Biochemist: A histidine, with a proline beside it and leucine and methionine side chains nearby, marks this site on a cupin domain-containing protein from Peptoniphilus. The binder is a nanobody, numbered sequentially rather than by an antibody scheme.

The target sequence is: MKNLDEGKIIDIKSFLDYKEGEITNLELANNDGLKLIMMAFDKETGLKPHAAPGDTLLLALEGKAKILVGDNEFIISEGEEIVLIMGIIHNVTSQGKFKMLLILEKEN

The starting nanobody is: EVKLVESGGGLVQPGGSLRLSCAASGSISDFYFMGWYRQTPGKQRDLVADILFGVITDYGDSVKGRFTISRDNTKNTVYLQMNSLKPEDTAVYYCYGKDARNREYWGQGTQVTVSS

Structural biologist: Every statement about binding here comes from a computed assessment of a modelled interface, so neither structures nor outcomes are measured.

Biochemist: With the starting nanobody as the baseline, what do p.Ile56Met in CDR2 and p.Ala100Phe in CDR3 do together?

Structural biologist: Predicted binding is weaker, so neither stays. Neither this variant nor the baseline docks reliably, which leaves no contacts to explain the difference.

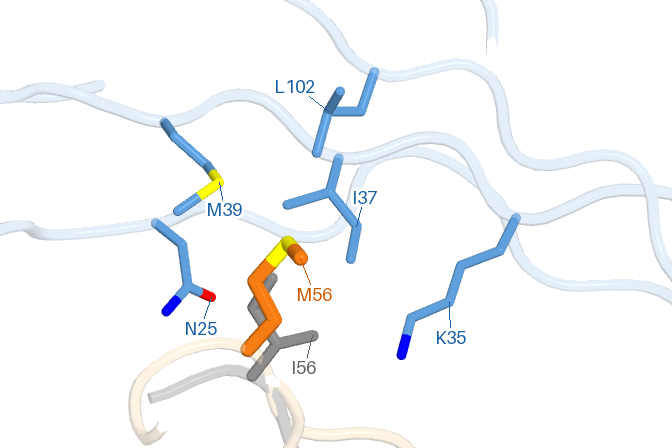
The p.Ile56Met substitution near target Asn25, Ile37 and Met39, with the old side chain gray, the new one orange and target residues blue. Throughout, dashed lines are the polar contacts of just the one model drawn; some don't hold up in repeat predictions, and the text doesn't count them.

Biochemist: What about p.Thr57Ile in CDR2?

Structural biologist: It is predicted to be neutral and is not kept. The side chain loses its hydroxyl, and the nanobody's placement remains uncertain.

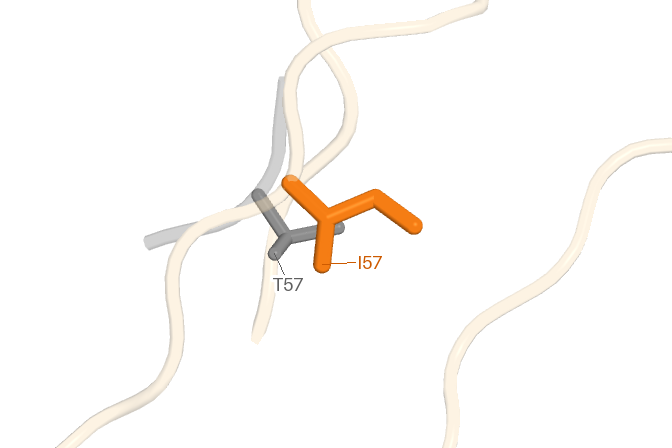
The p.Thr57Ile substitution, with no target residue near enough to draw.

Biochemist: And its neighbour, p.Asp58Leu?

Structural biologist: That variant is predicted to bind worse, so Asp58 stays. Losing the carboxylate may matter, but there is no dependable pose to show why.

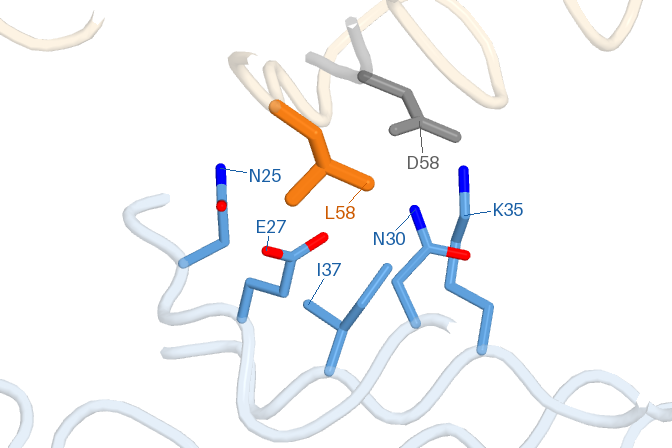
The p.Asp58Leu substitution near target Glu27, Asn30 and Lys35.

Biochemist: How does the CDR2 pair p.Phe53Glu and p.Asp58Ser fare?

Structural biologist: It is predicted to be deleterious, and the baseline stands. An aromatic ring goes and a negative charge moves, but with docking still unresolved I cannot separate their effects.

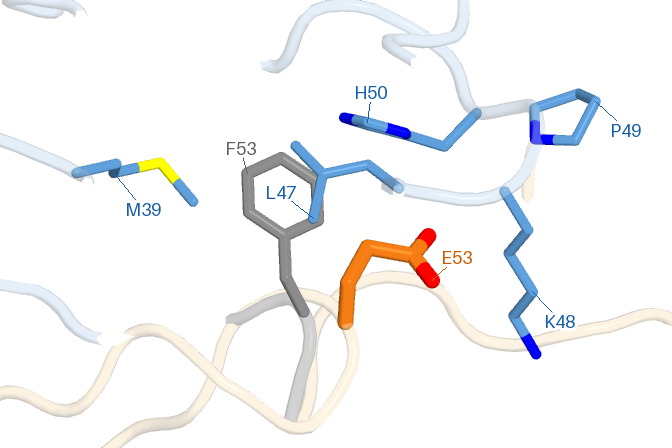
The p.Phe53Glu substitution near target Met39, Leu47 and His50.

Biochemist: What happens with p.Val55Met, also in CDR2?

Structural biologist: Predicted binding is about the same. This variant does adopt a defined pose, with its methionine against target Ile23, but that brings no clear advantage and Val55 remains.

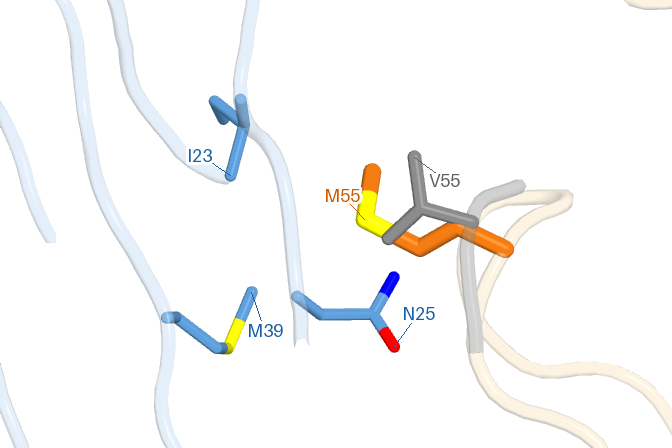
The p.Val55Met substitution near target Ile23, Asn25 and Met39.

Biochemist: And p.Asp30Tyr in CDR1?

Structural biologist: Predicted binding is stronger, and this becomes the baseline. The previously unsettled nanobody now has a credible pose, with Tyr30 against target Lys48. The ring plausibly offers the lysine's long aliphatic chain more surface than aspartate can.

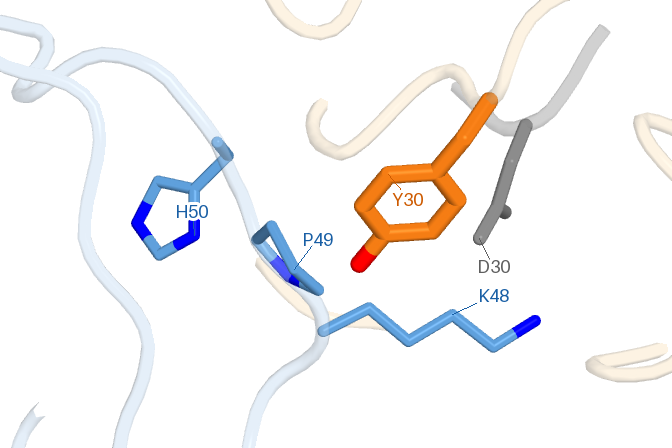
The p.Asp30Tyr substitution near target Lys48, Pro49 and His50.

Biochemist: On that baseline, what about p.Phe53Gly with p.Ala100Thr?

Structural biologist: The variant is predicted to bind worse and is dropped. In the baseline, binder Phe53 rests against target Leu47 and His50, while binder Ala100 touches His50 and shares a backbone-to-backbone hydrogen bond with target Ala51. The variant has no reliable pose. Removing the ring or crowding the alanine's space could each be responsible.

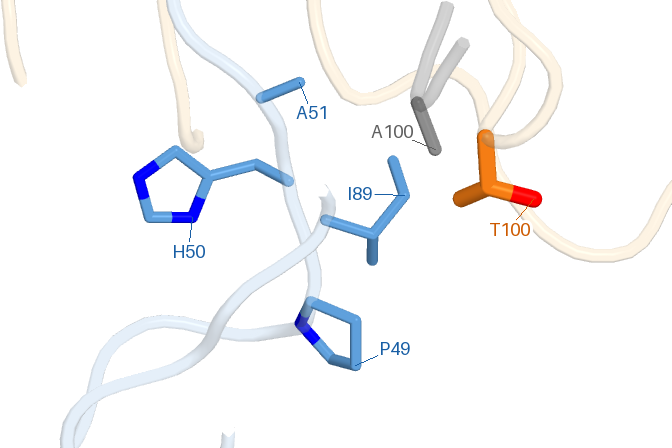
The p.Ala100Thr substitution near target His50, Ala51 and Ile89.

Biochemist: What does p.Phe53Trp do?

Structural biologist: It is predicted to be beneficial and joins the baseline. Tryptophan keeps the contacts with target Leu47 and His50, reaches Met39 and Leu102, and hydrogen-bonds to His50. The larger ring probably fills this hydrophobic patch better, and it has an NH that phenylalanine lacks. Elsewhere, binder Asn102 gains packing against target Ala51, and two like-charge encounters disappear: binder Asp58 with target Glu27, and binder Lys64 with target Lys2.

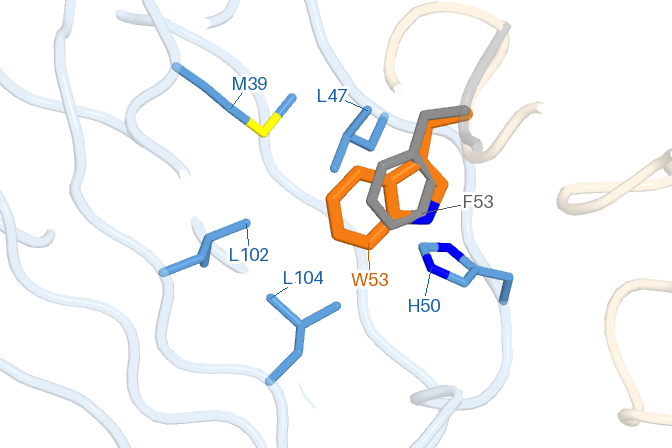
The p.Phe53Trp substitution near target Met39, Leu47, His50 and Leu102.

Biochemist: How about p.Tyr30Asp together with p.Leu52Ile in CDR2?

Structural biologist: Predicted binding is much weaker, so both are discarded. Docking becomes uncertain again. Binder Leu52 only grazes target Leu104 in the baseline, so I suspect the loss of Tyr30 from target Lys48, which fits the earlier single substitution.

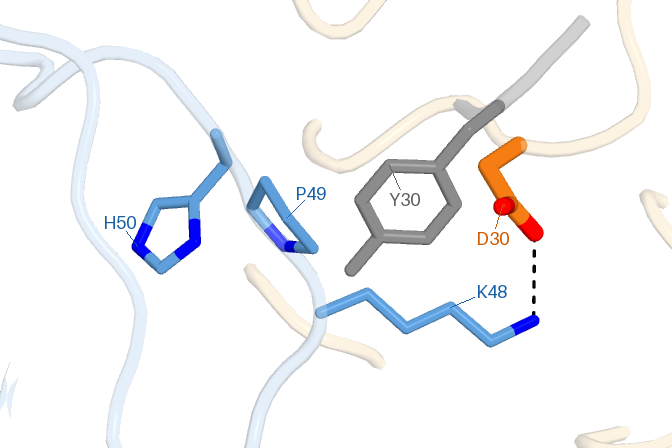
The p.Tyr30Asp substitution near target Lys48, Pro49 and His50.

Biochemist: And p.Tyr32Arg in CDR1 with p.Ile56Tyr?

Structural biologist: This variant is predicted to bind far worse and is not retained. Baseline Tyr32 lies against target His50 and Pro53, and baseline Ile56 against target Asn25, Ile37 and Met39. With a charge at one position and extra bulk at the other, no convincing pose survives. Either could be the cause.

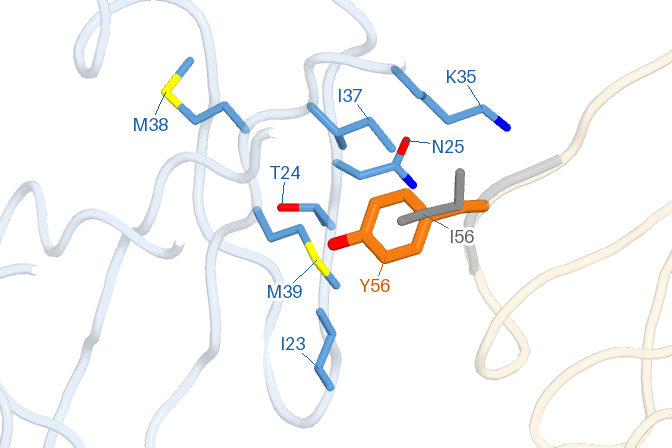
The p.Ile56Tyr substitution, with the variant laid onto the earlier pose, near target Asn25, Ile37 and Met39.

Biochemist: What about p.Tyr32Leu alone?

Structural biologist: It is predicted to be strongly deleterious, so Tyr32 stays. The nanobody can no longer be placed reliably. Hydrophobicity alone seems insufficient, as the rings of target His50 and Pro53 probably prefer a flat aromatic partner.

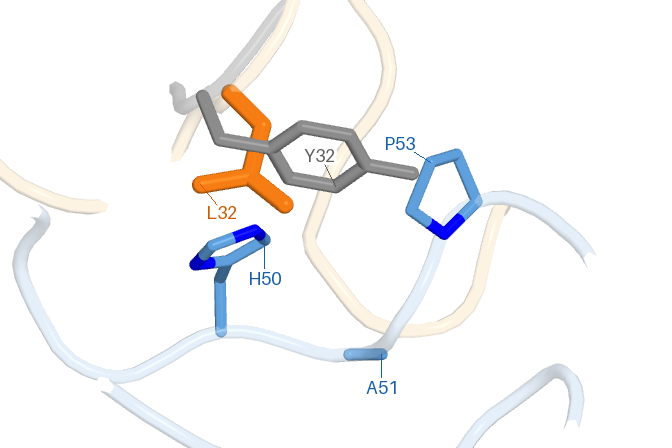
The p.Tyr32Leu variant laid onto the earlier pose, near target His50, Ala51 and Pro53.

Biochemist: In CDR3, how does p.Asn102Asp fare?

Structural biologist: Predicted binding is far weaker, and the baseline holds. Binder Asn102 touches target Ala51 and hydrogen-bonds to the backbone of Ala52, whereas the variant has no settled pose. Aspartate is similar in shape but is charged and lacks the amide's donor group, which that bond may require.

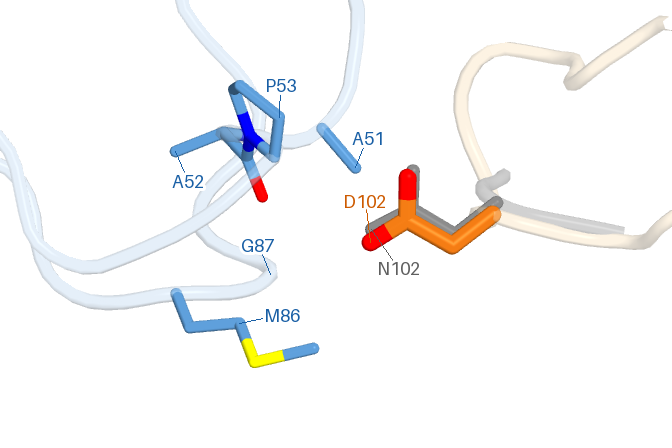
The p.Asn102Asp variant laid onto the earlier pose, near target Ala51, Ala52 and Pro53.

Biochemist: What comes of combining p.Ile56Val and p.Asp58Glu?

Structural biologist: The variant is predicted to bind better, and both substitutions carry forward. Valine keeps the packing with target Asn25 and Ile37 but gives up Met39. Glutamate, like aspartate, hydrogen-bonds to target Asn30 and forms a salt bridge with Lys35. Binder Tyr30 also picks up target His50. The longer acid may reach its partners more comfortably, but neither substitution is isolated.

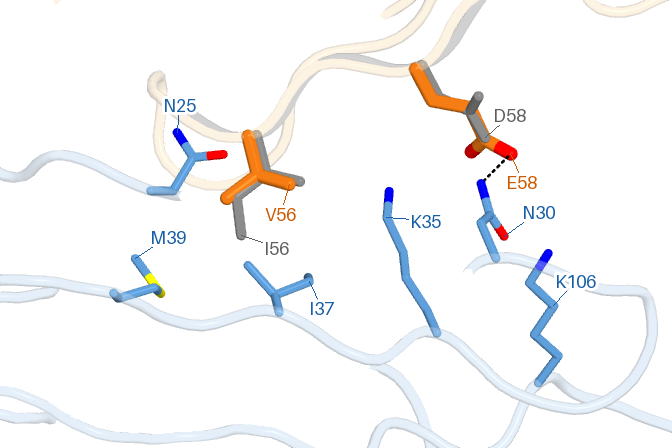
The p.Ile56Val and p.Asp58Glu substitutions near target Asn25, Asn30, Lys35 and Ile37.

Biochemist: And p.Arg101Asn in CDR3?

Structural biologist: Predicted binding is essentially unchanged, so Arg101 remains. Arginine just brushes target Ala51, and asparagine brushes Ala51 and Ile89, suggesting that neither side chain contributes much.

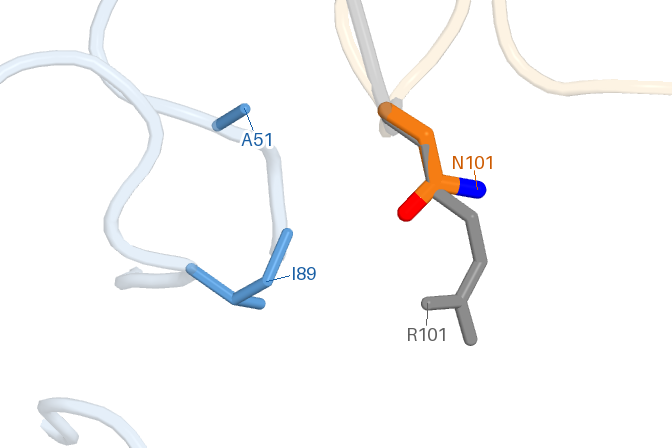
The p.Arg101Asn substitution near target Ala51 and Ile89.

Biochemist: What about p.Leu52Met with p.Thr57Ile?

Structural biologist: Together they are predicted to be beneficial, giving a new baseline. Methionine keeps leucine's faint contact with target Leu104 and adds another with Ile37. Binder position 57 loses its light touch on target Glu27 and has no consistent partner, while binder Tyr30 loses target His50. These contacts do not really explain the gain.

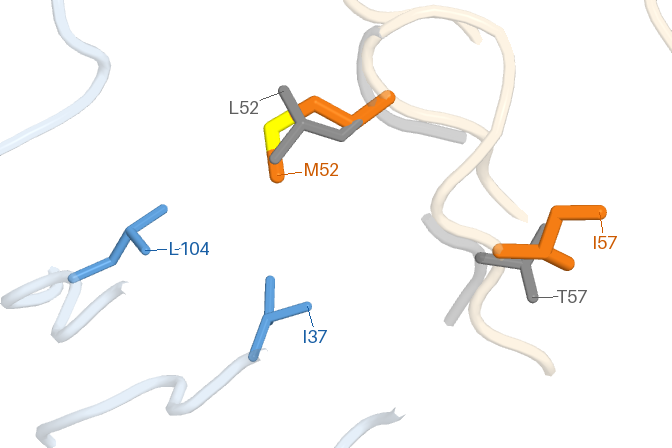
The p.Leu52Met and p.Thr57Ile substitutions, with target Ile37 and Leu104.

Biochemist: How does p.Val55Leu fare?

Structural biologist: It is predicted to bind far worse and is set aside. Binder Val55 sits against target Ile23, with its backbone hydrogen-bonded to Asn25. The variant docks differently, putting leucine against target Pro53 and Leu104. Size alone is an unlikely explanation, since methionine is neutral in the starting nanobody. Leucine's branching may suit the baseline pose poorly.

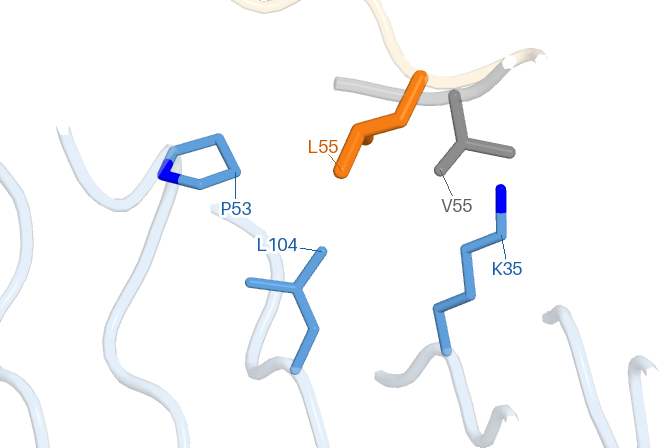
The p.Val55Leu substitution, with the old binder laid onto the new pose, near target Lys35, Pro53 and Leu104.

Biochemist: Which design comes out best overall?

Structural biologist: The one carrying p.Asp30Tyr, p.Leu52Met, p.Phe53Trp, p.Ile56Val, p.Thr57Ile and p.Asp58Glu. Its predicted binding is far stronger than the starting nanobody's, although confidence in the modelled interface is only moderate.

Its sequence is: EVKLVESGGGLVQPGGSLRLSCAASGSISYFYFMGWYRQTPGKQRDLVADIMWGVVIEYGDSVKGRFTISRDNTKNTVYLQMNSLKPEDTAVYYCYGKDARNREYWGQGTQVTVSS

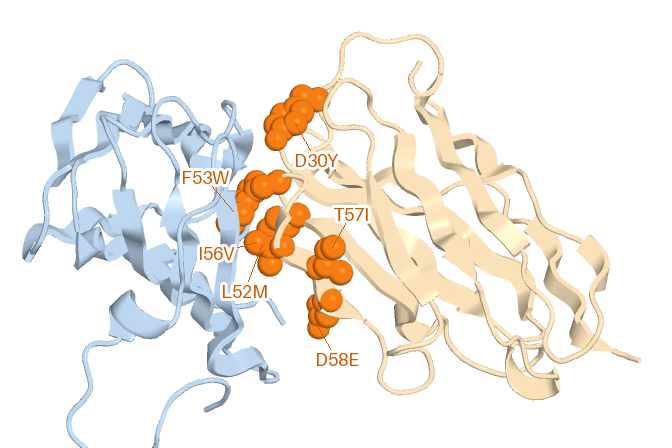
The whole final complex, with the target pale blue, the binder pale orange and side chains that differ from the start as orange spheres.

Biochemist: So what does this target want from a binder?

Structural biologist: The predictions favor aromatic side chains around target His50. Binder Trp53 hydrogen-bonds to it and covers Met39, Leu47 and Leu102, binder Tyr32 meets it and Pro53, and binder Tyr30 lies against nearby Lys48. They also favor a neutral amide at binder position 102, facing the backbone of target Ala52. Single substitutions support each of these.

Along the target's strands, they favor compact valines at binder positions 55 and 56, against target Ile23, Asn25 and Ile37, and an acid at binder position 58 for target Asn30 and Lys35. The specific choices of binder Val56, Glu58, Met52, Ile57 and a small Ala100 rest on paired substitutions and are less certain.

The predictions argue against removing those aromatic rings, putting aspartate at binder position 30 or 102, or putting leucine at 55 or 58.